# A nanobody against a DUF4105 protein

The starting design is a 126-residue nanobody that meets its target with all three CDR loops. The target is a DUF4105 domain-containing protein from Pseudomonadota, possibly just one domain of it.

Target sequence: MMLKRLLLTFLIAPMMLWANAAHASVTITFYSHELGSQFPHAFATLKGKVDSTGESVDTNVGFTATSTGPSILFGWVQGEISHAKPKYIASSNPHFTYELTDAEYRAVMAVTEKWRNKKQKSYNLNTANCVHFIAEVATAAGLRINSKSKFFKKPTSFLKEVTTLSRERLASGRILFKG

Starting nanobody: QVQLVESGGGPVEAGGSLRLSCAASGRTSSPLFMAWFRQAPGKEREFLSVLIWLSGSPSIADSVKGRFTMSRDPAKITVYLQMNGLKPEDTAVYYCAAIRRMSPPLVDDPEDYDDWGQGTQVTVSS

Predicted complex (target, then binder):
Amino acid sequence: MMLKRLLLTFLIAPMMLWANAAHASVTITFYSHELGSQFPHAFATLKGKVDSTGESVDTNVGFTATSTGPSILFGWVQGEISHAKPKYIASSNPHFTYELTDAEYRAVMAVTEKWRNKKQKSYNLNTANCVHFIAEVATAAGLRINSKSKFFKKPTSFLKEVTTLSRERLASGRILFKG
Amino acid sequence: QVQLVESGGGPVEAGGSLRLSCAASGRTSSPLFMAWFRQAPGKEREFLSVLIWLSGSPSIADSVKGRFTMSRDPAKITVYLQMNGLKPEDTAVYYCAAIRRMSPPLVDDPEDYDDWGQGTQVTVSS
């Protein structure tokens, strides 16, 4: 009586294919960009796949002023979420890359939308510039910042400070690259 | 509409000086950046200098640092290029350019500039 030993083999193979599905995380990379000490900018790239949904992500975000008139000298102007071109990113200074959990990714995107949806006159050179945006993004990612930093107008120095404050997370295997 | 108008070009002897001006006409708002480029015959446009309009802080290309300076008139939308110690290789058409919009710009890339002047000829004799 040799009955039914072949039927068990077919049920195992499909389950093994489902069990081996890999998740790719979204990684964030923080950049500064300067021409000498002039034209400072801080921004971040987001690349990868959301672990829970498989959604592909390939974007970048920063925050910049939209006004060119003299009103920027008097405090507040309109800001916008900005997207750097590939050549701009390629010539920028990377600081580190950090693997986001899904919760951290959602928090980063929530910060981005909060700043996008700010009412008119959302940019201020001293209190709400590209570095303030990036500081809030880093905080949402679970990274440490110095809230009393002297570098809120100095993107490269600010991101070096964040890198130093986050050394333990950089060593935990969630970080693969530093600038 | 915005038009940029350069002036102050012309012939000059080697070792001499020129001051170029660029004024915006027909304007309602200031640009974010204003820059100077030049184009010698048979060459691509070369970046010379740029300033952030808000601060008036300039950056000068290494090739002309120490000889060229850039400034602005804060009372009107006008920028200047002061050129000293001119050499025959400085012979070119000099262009003023502006960025009005804010994608983070490569300030030394002509493709990132929204507005261009017609150019002014500088000819440096030996």

Numbering runs sequentially along each chain and follows no antibody scheme. All structures and outcomes here are computed, so every verdict comes from a prediction and none from an experiment.

The binder's Phe33, Val50, Ile52 and Val107 gather around the target's Phe39, while its Ser30 and Leu32 lie against the target's Thr68. In CDR3, Pro104 rests on the target's His41, Ser82, Ala84 and Tyr88, and Asp112 forms a salt bridge with the target's Lys85.

Every edit is to the binder. Each design is built from and compared with the reference, meaning the best design so far.

## Around the target's Phe39 and Thr68

What does I52T do in CDR2? The binder's Ile52 lies against the target's Phe39. The edit is predicted to be advantageous, and this design becomes the reference. The smaller, more polar threonine still touches the same ring, so the contacts do not explain the gain.

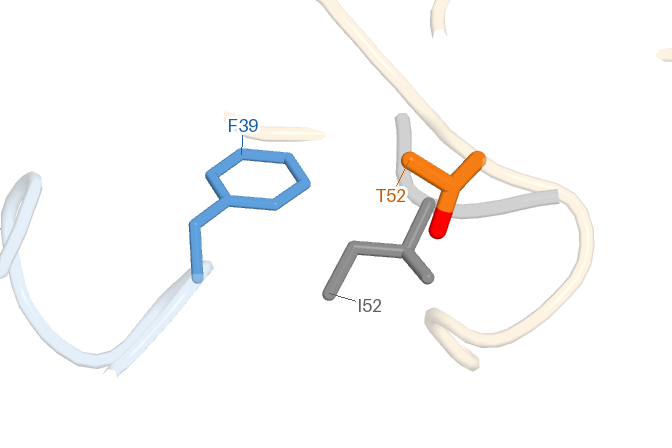
I52T beside the target's Phe39, with the old side chain in gray, the new one in orange and the target in blue. These views use one predicted model apiece and draw its polar contacts as dashes; the text follows the consensus of the predictions, so the two can differ.

How do S30T, L32Y, V50L and V107I fare together? The binder's Ser30 grazes the target's Thr68, and Leu32 rests on it. Its Val50 and Val107 touch the target's Phe39, with Val107 also reaching Leu35. The combination is predicted to be severely damaging. No reliable binding mode emerges. Every edit adds bulk, so crowding is plausible, but none can be singled out.

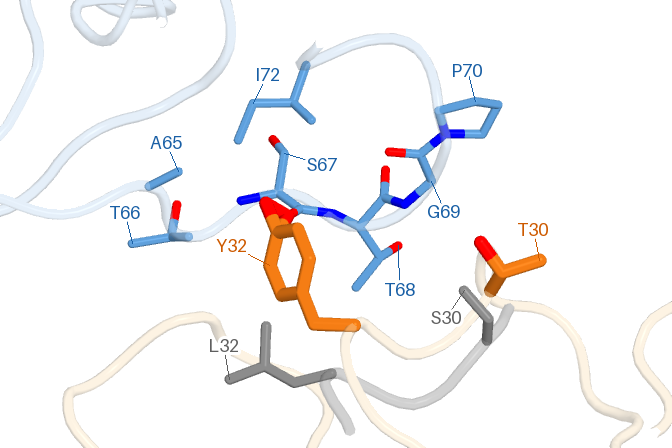
L32Y and S30T with the target's Ala65 to Pro70 and Ile72.

What happens with F33I in CDR1? The binder's Phe33 leans on the target's Phe39. The edit is predicted to be tolerated, with no real gain, and the reference stays. Isoleucine keeps that contact, though the binder's Leu54 loses the target's Leu73. A nonpolar side chain apparently need not be aromatic to serve here.

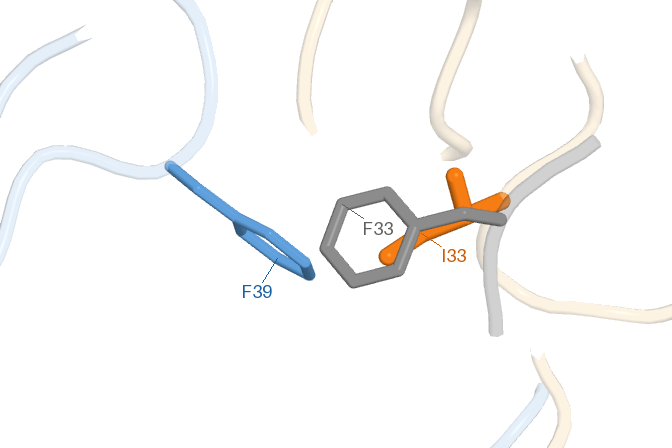
F33I next to the target's Phe39.

## CDR3 and its neighbouring loops

What comes of pairing M102Y with E111Y? The binder's Met102 sits against the target's Thr66 and Glu80, while Glu111 has no lasting contact. This design is a poorer predicted binder, and its position on the target is uncertain. A rigid ring may fit less easily than flexible methionine, though either edit could be responsible.

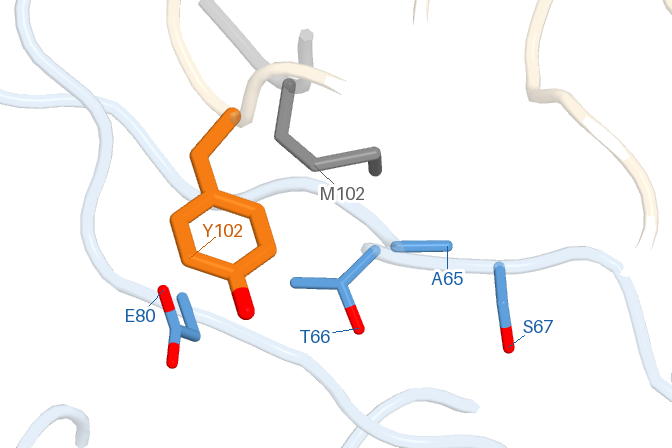
M102Y with the target's Ala65, Thr66, Ser67 and Glu80.

How does the interface respond to V50L, T52W, P104V and L106F? The binder's Val50 and Thr52 touch the target's Phe39. Its Pro104 lies on the target's His41, Ser82, Ala84 and Tyr88, and its Leu106 on Lys87 and Tyr88. The predicted effect is strongly negative, with no dependable placement. Added bulk and the loss of proline's backbone restraint are both possible causes.

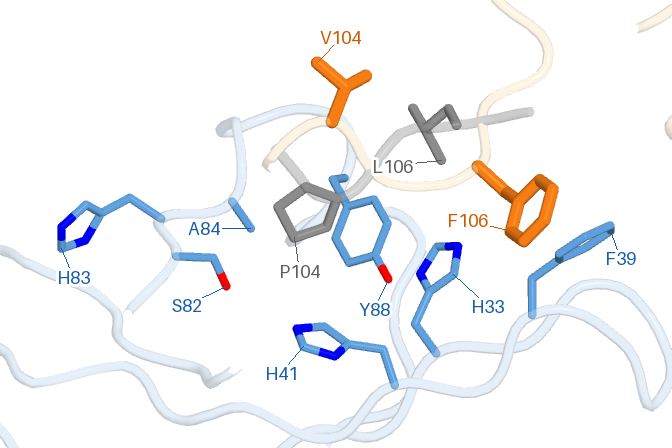
P104V and L106F, laid onto the earlier design's pose, near the target's His33, Phe39, His41, Ser82, Ala84 and Tyr88.

What is the effect of P31F with D112S? The backbone of the binder's Pro31 hydrogen-bonds to the target's Thr68, and its Asp112 pairs with the target's Lys85. The edits are predicted to be damaging, and the model cannot settle on a complex. Serine cannot form a salt bridge, which may matter, but CDR1 also loses a proline.

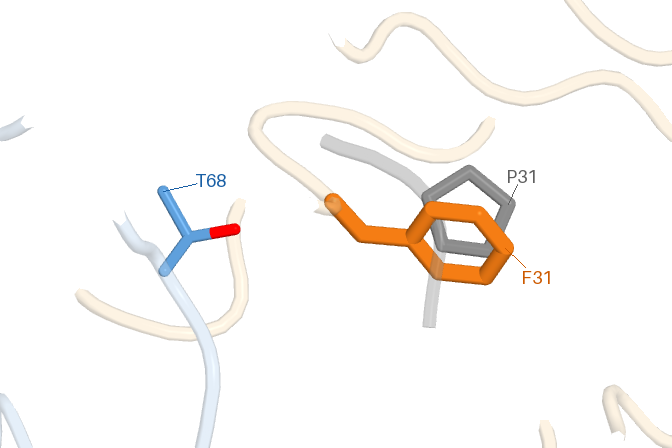
P31F beside the target's Thr68.

Where do W53L and L106F lead? The binder's Trp53 has no consistent target contact, while its Leu106 rests on the target's helix at Lys87 and Tyr88. The result is a much poorer predicted binder that cannot be placed reliably. Phenylalanine may sit badly against the helix, or tryptophan may be supporting the shape of CDR2.

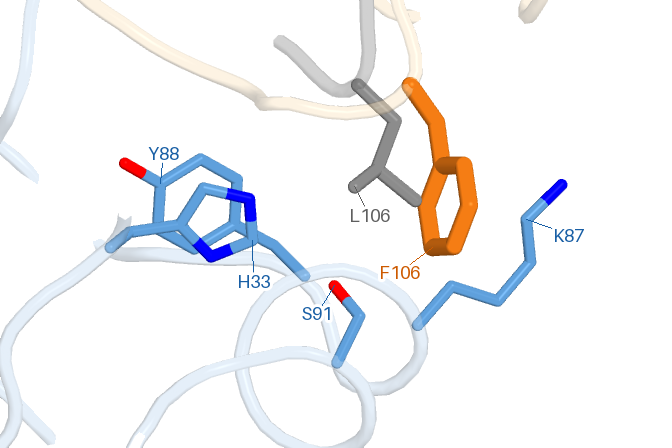
L106F with the target's His33, Lys87, Tyr88 and Ser91.

What about L32F, T52S, L106V and D108G? The binder's Leu32 touches the target's Thr68, its Thr52 touches Phe39, and its Leu106 touches Lys87 and Tyr88. Its Asp108 has no regular partner. The predicted effect is sharply negative, leaving no trustworthy contacts to read. Shorter side chains might leave gaps and glycine might loosen CDR3, but the causes cannot be separated.

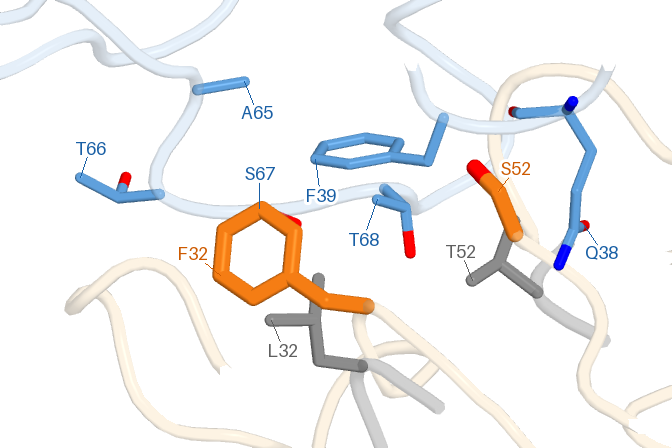
L32F and T52S with the target's Gln38, Phe39 and Ala65 to Thr68.

What does D112H do on its own? The binder's Asp112 forms the salt bridge with the target's Lys85. This edit is predicted to be highly damaging, and the binding mode becomes uncertain. Histidine offers lysine no negative charge, so the lost pairing is the likely reason, consistent with the earlier design containing D112S.

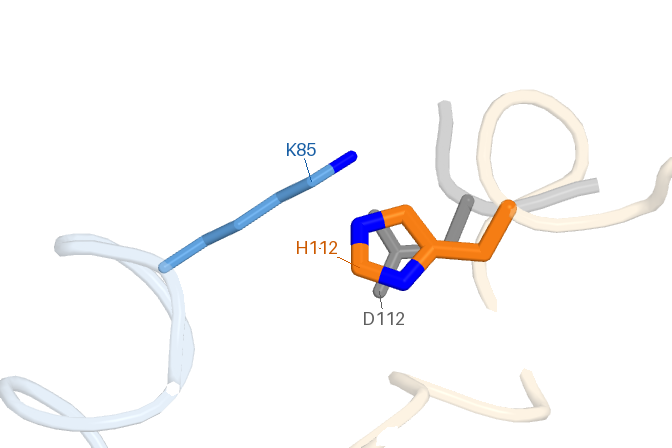
D112H beside the target's Lys85.

How do S30A, F33V, S55L and P104D play out? The binder's Ser30 brushes the target's Thr68, its Phe33 touches Phe39, and its Ser55 hydrogen-bonds to Gln38. Its Pro104 occupies the patch around the target's Tyr88. The design is a far poorer predicted binder, with no convincing placement. Burying a charge at position 104 could be costly, as could removing the hydroxyl at 55.

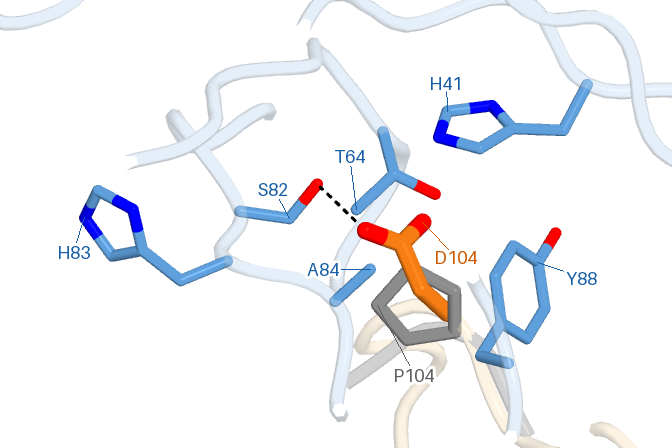
P104D among the target's His41, Thr64, Ser82, His83, Ala84 and Tyr88.

## Near the target's Gln38 and Lys87

What follows from S57G and D109I? The binder's Ser57 only skims the target's Gln38, while its Asp109 makes a salt bridge with the target's Lys87. The predicted effect is negative, and the complex is poorly defined. Extra flexibility in CDR2 or a greasy side chain near lysine could contribute.

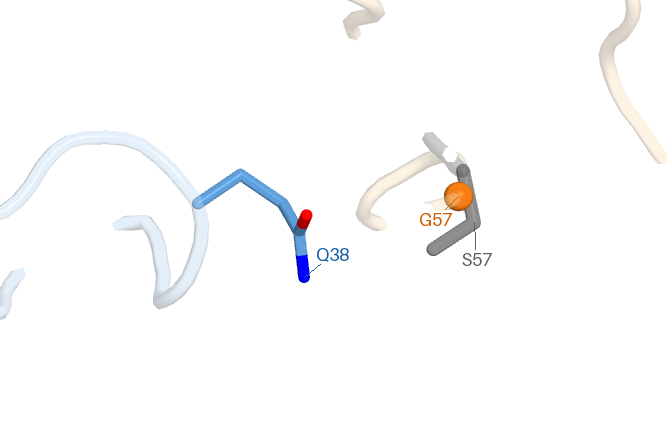
S57G near the target's Gln38.

How does the lone edit V50M fare? The binder's Val50 sits against the target's Phe39. The edit is predicted to be damaging, and no clear binding mode remains. The site may prefer a compact side chain, which also fits both designs containing V50L.

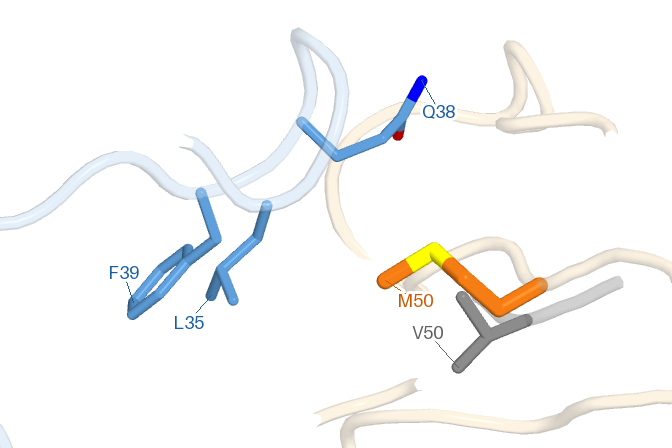
V50M with the target's Leu35, Gln38 and Phe39.

What happens with S57P and D109G? Again the binder's Ser57 grazes the target's Gln38, and its Asp109 pairs with Lys87. The predicted effect is about neutral, so the reference is unchanged. Neither new residue holds a target contact, but the binder's Trp53 now rests on the target's Gly69 and Pro70. The Lys87 salt bridge thus seems dispensable here, and its loss alone is unlikely to explain the result with S57G and D109I.

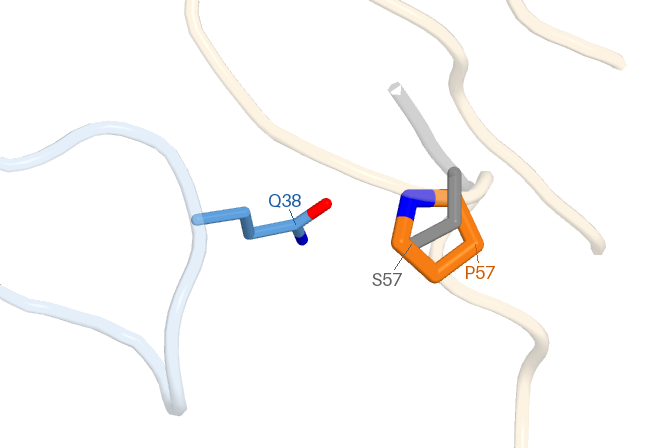
S57P near the target's Gln38.

## Where CDR1 and CDR3 meet the target

What do F33Y and P105I bring? The binder's Phe33 lies on the target's Phe39, and its Pro105 makes only glancing contact with Tyr88. The pair is predicted to be highly advantageous, and this design becomes the reference.

The binder's Tyr33 keeps the ring contact and adds a hydrogen bond to the backbone of the target's Phe39. The backbone of its Ile105 bonds to the target's Gln38, plausibly because it has the amide hydrogen that proline lacks. The binder also shifts: its Leu54 and Met102 reach the target's Phe39 as Val50 leaves, Met102 trades the target's Thr66 for Ile72, and Pro104 loses His41. Either edit, or both, may drive the gain.

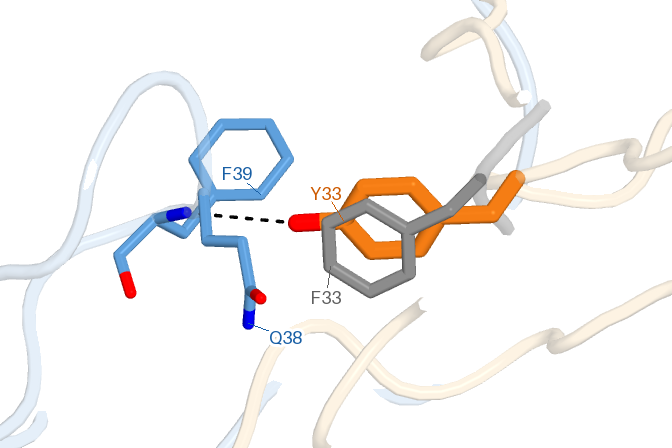
F33Y with the target's Gln38 and Phe39.

What is the result of P104W with E111V? The binder's Pro104 now rests on the target's Ser82, Ala84 and Tyr88, and the backbone of its Glu111 bonds to Lys85. This design is a much poorer predicted binder.

Tryptophan spreads further, onto the target's His41, Phe43, Gly62 and His83, and hydrogen-bonds to Ser82. However, the binder's Val111 only brushes the target's Lys85, and its Ser103 and Val107 lose backbone bonds to Thr64 and Gln38, respectively. The extra contact probably fails to make up for a disturbed CDR3 backbone, though neither edit is tested alone.

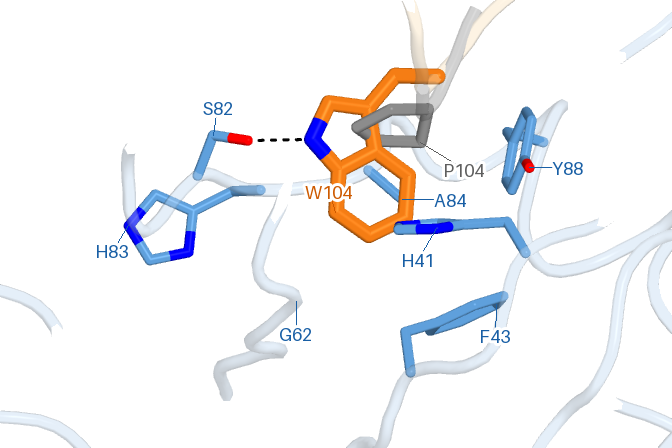
P104W among the target's His41, Phe43, Gly62, Ser82, His83, Ala84 and Tyr88.

How do W53Y, M102I, P104Q and D112E fare? The binder's Trp53 grazes the target's Gly69. Its Met102 touches the target's Phe39, Ala65, Ile72 and Tyr123, bonding backbone to backbone with Ala65. Its Pro104 sits by the target's Tyr88, and its Asp112 pairs with Lys85. The set is predicted to be severely damaging.

The binder shifts, and its Gln104 hydrogen-bonds to the target's His41, Ser82 and Ala84, while its Tyr53 skims Pro70. But its Ile102 loses the target's Tyr123 and the Ala65 bond, and Glu112 loses the salt bridge despite keeping the charge. Its Tyr33 and Ser103 also lose their bonds to the target's Phe39 and Thr64. These losses probably outweigh the new polar contacts.

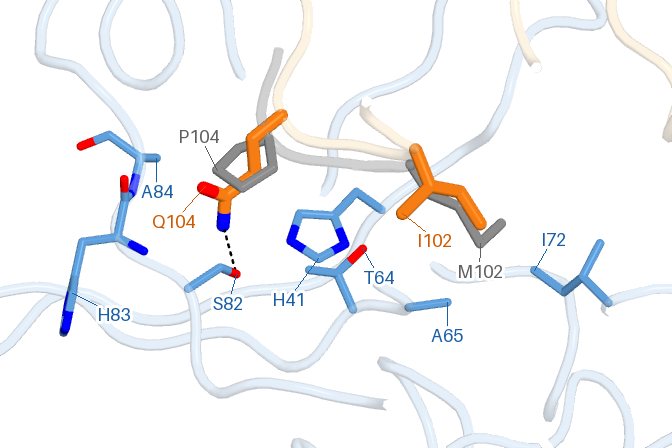
P104Q and M102I with the target's His41, Thr64, Ala65, Ile72 and Ser82 to Ala84.

## Along the target's loop at Ser67

What comes of L32F, T52I, P58T and S103A? The binder's Leu32 lies on the target's Ser67 and Thr68, its Thr52 skims Phe39, and its Pro58 has no stable contact. Its Ser103 touches the target's His41 and bonds to Thr64 and the backbone of Phe39. The predicted effect is strongly positive, making this design the reference.

The binder's Phe32 extends to the target's Phe39, Ala65 and Ile72, though Met102 gives up Ile72. The restored Ile52 rests on the target's Ser37 and Phe39, while Thr58 makes no steady contact. The binder's Ala103 drops the Phe39 bond but keeps the other contacts. Its Ser29 and Ser30 gain hydrogen bonds to the target's Ser67 and Thr68, and Pro104 regains His41.

Fuller nonpolar packing is a likely reason, with no single edit isolated. L32F appeared earlier in a much poorer predicted binder, and threonine was once preferred at 52, so context appears to matter.

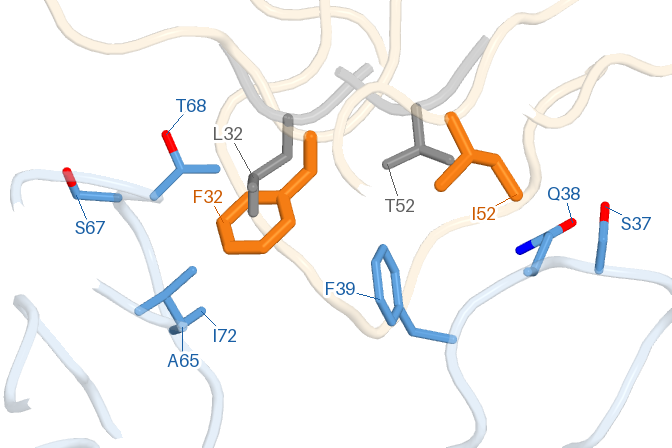
L32F and T52I with the target's Ser37, Gln38, Phe39, Ala65, Ser67, Thr68 and Ile72.

What does S29A do? The binder's Ser29 hydrogen-bonds to the target's Ser67. The edit is predicted to be tolerated, changing little, and is not carried forward. Alanine only brushes the target's Ser67, Thr68 and Gly69, which suggests that the hydrogen bond contributes little.

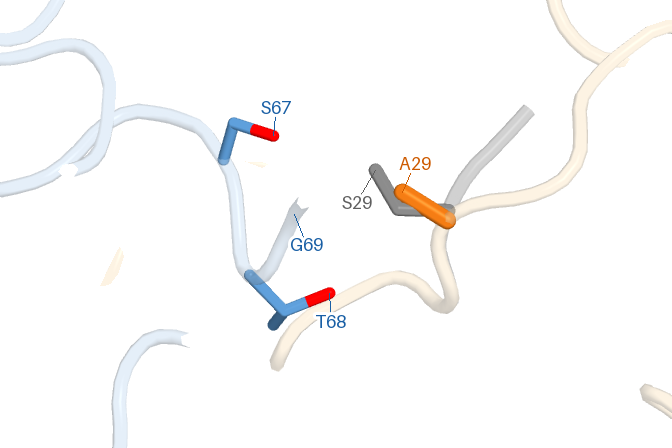
S29A beside the target's Ser67, Thr68 and Gly69.

## The resulting complex

The best design overall is the one made with L32F, T52I, P58T and S103A. It is a far better predicted binder than the start, with a confidently modelled interface. Because position 52 returns to isoleucine, the net edits are L32F, F33Y, P58T, S103A and P105I.

Its sequence: QVQLVESGGGPVEAGGSLRLSCAASGRTSSPFYMAWFRQAPGKEREFLSVLIWLSGSTSIADSVKGRFTMSRDPAKITVYLQMNGLKPEDTAVYYCAAIRRMAPILVDDPEDYDDWGQGTQVTVSS

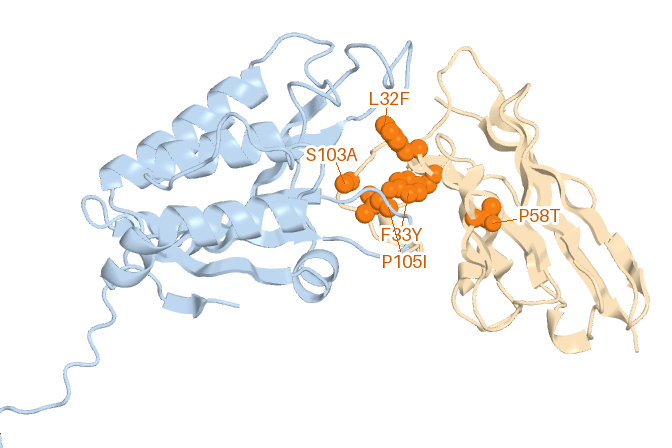
The whole final complex, with the target in pale blue, the binder in pale orange and the side chains that differ from the start as orange spheres.

## What this target wants

The predictions favor a nonpolar collar around the target's Phe39, supplied by the binder's Phe32, Tyr33, Ile52, Leu54 and Met102. Tyrosine at 33 also offers a hydrogen bond to the target's backbone. The preferences at 32, 33 and 52 rest largely on combined edits and may depend on the pose.

In CDR3, they favor a backbone that can bond to the target's Ala65, Thr64, Gln38 and Lys85, from binder positions 102, 103, 105 and 111, respectively. That goes with a small residue at 103 and a non-proline residue at 105. They also favor keeping the binder's Pro104 and Leu106 against the target's Tyr88, and its Asp112 opposite Lys85. The side-chain bonds from the binder's Ser29 and Asp109 appear optional.

The clearest things to avoid are losing the aspartate at 112 and, at least in the earlier pose, lengthening Val50. Every design that replaces Met102, Pro104 or Leu106 is also a poorer predicted binder, though always with other edits present. Extra contacts are not favored when they come with the loss of CDR3's backbone hydrogen bonds.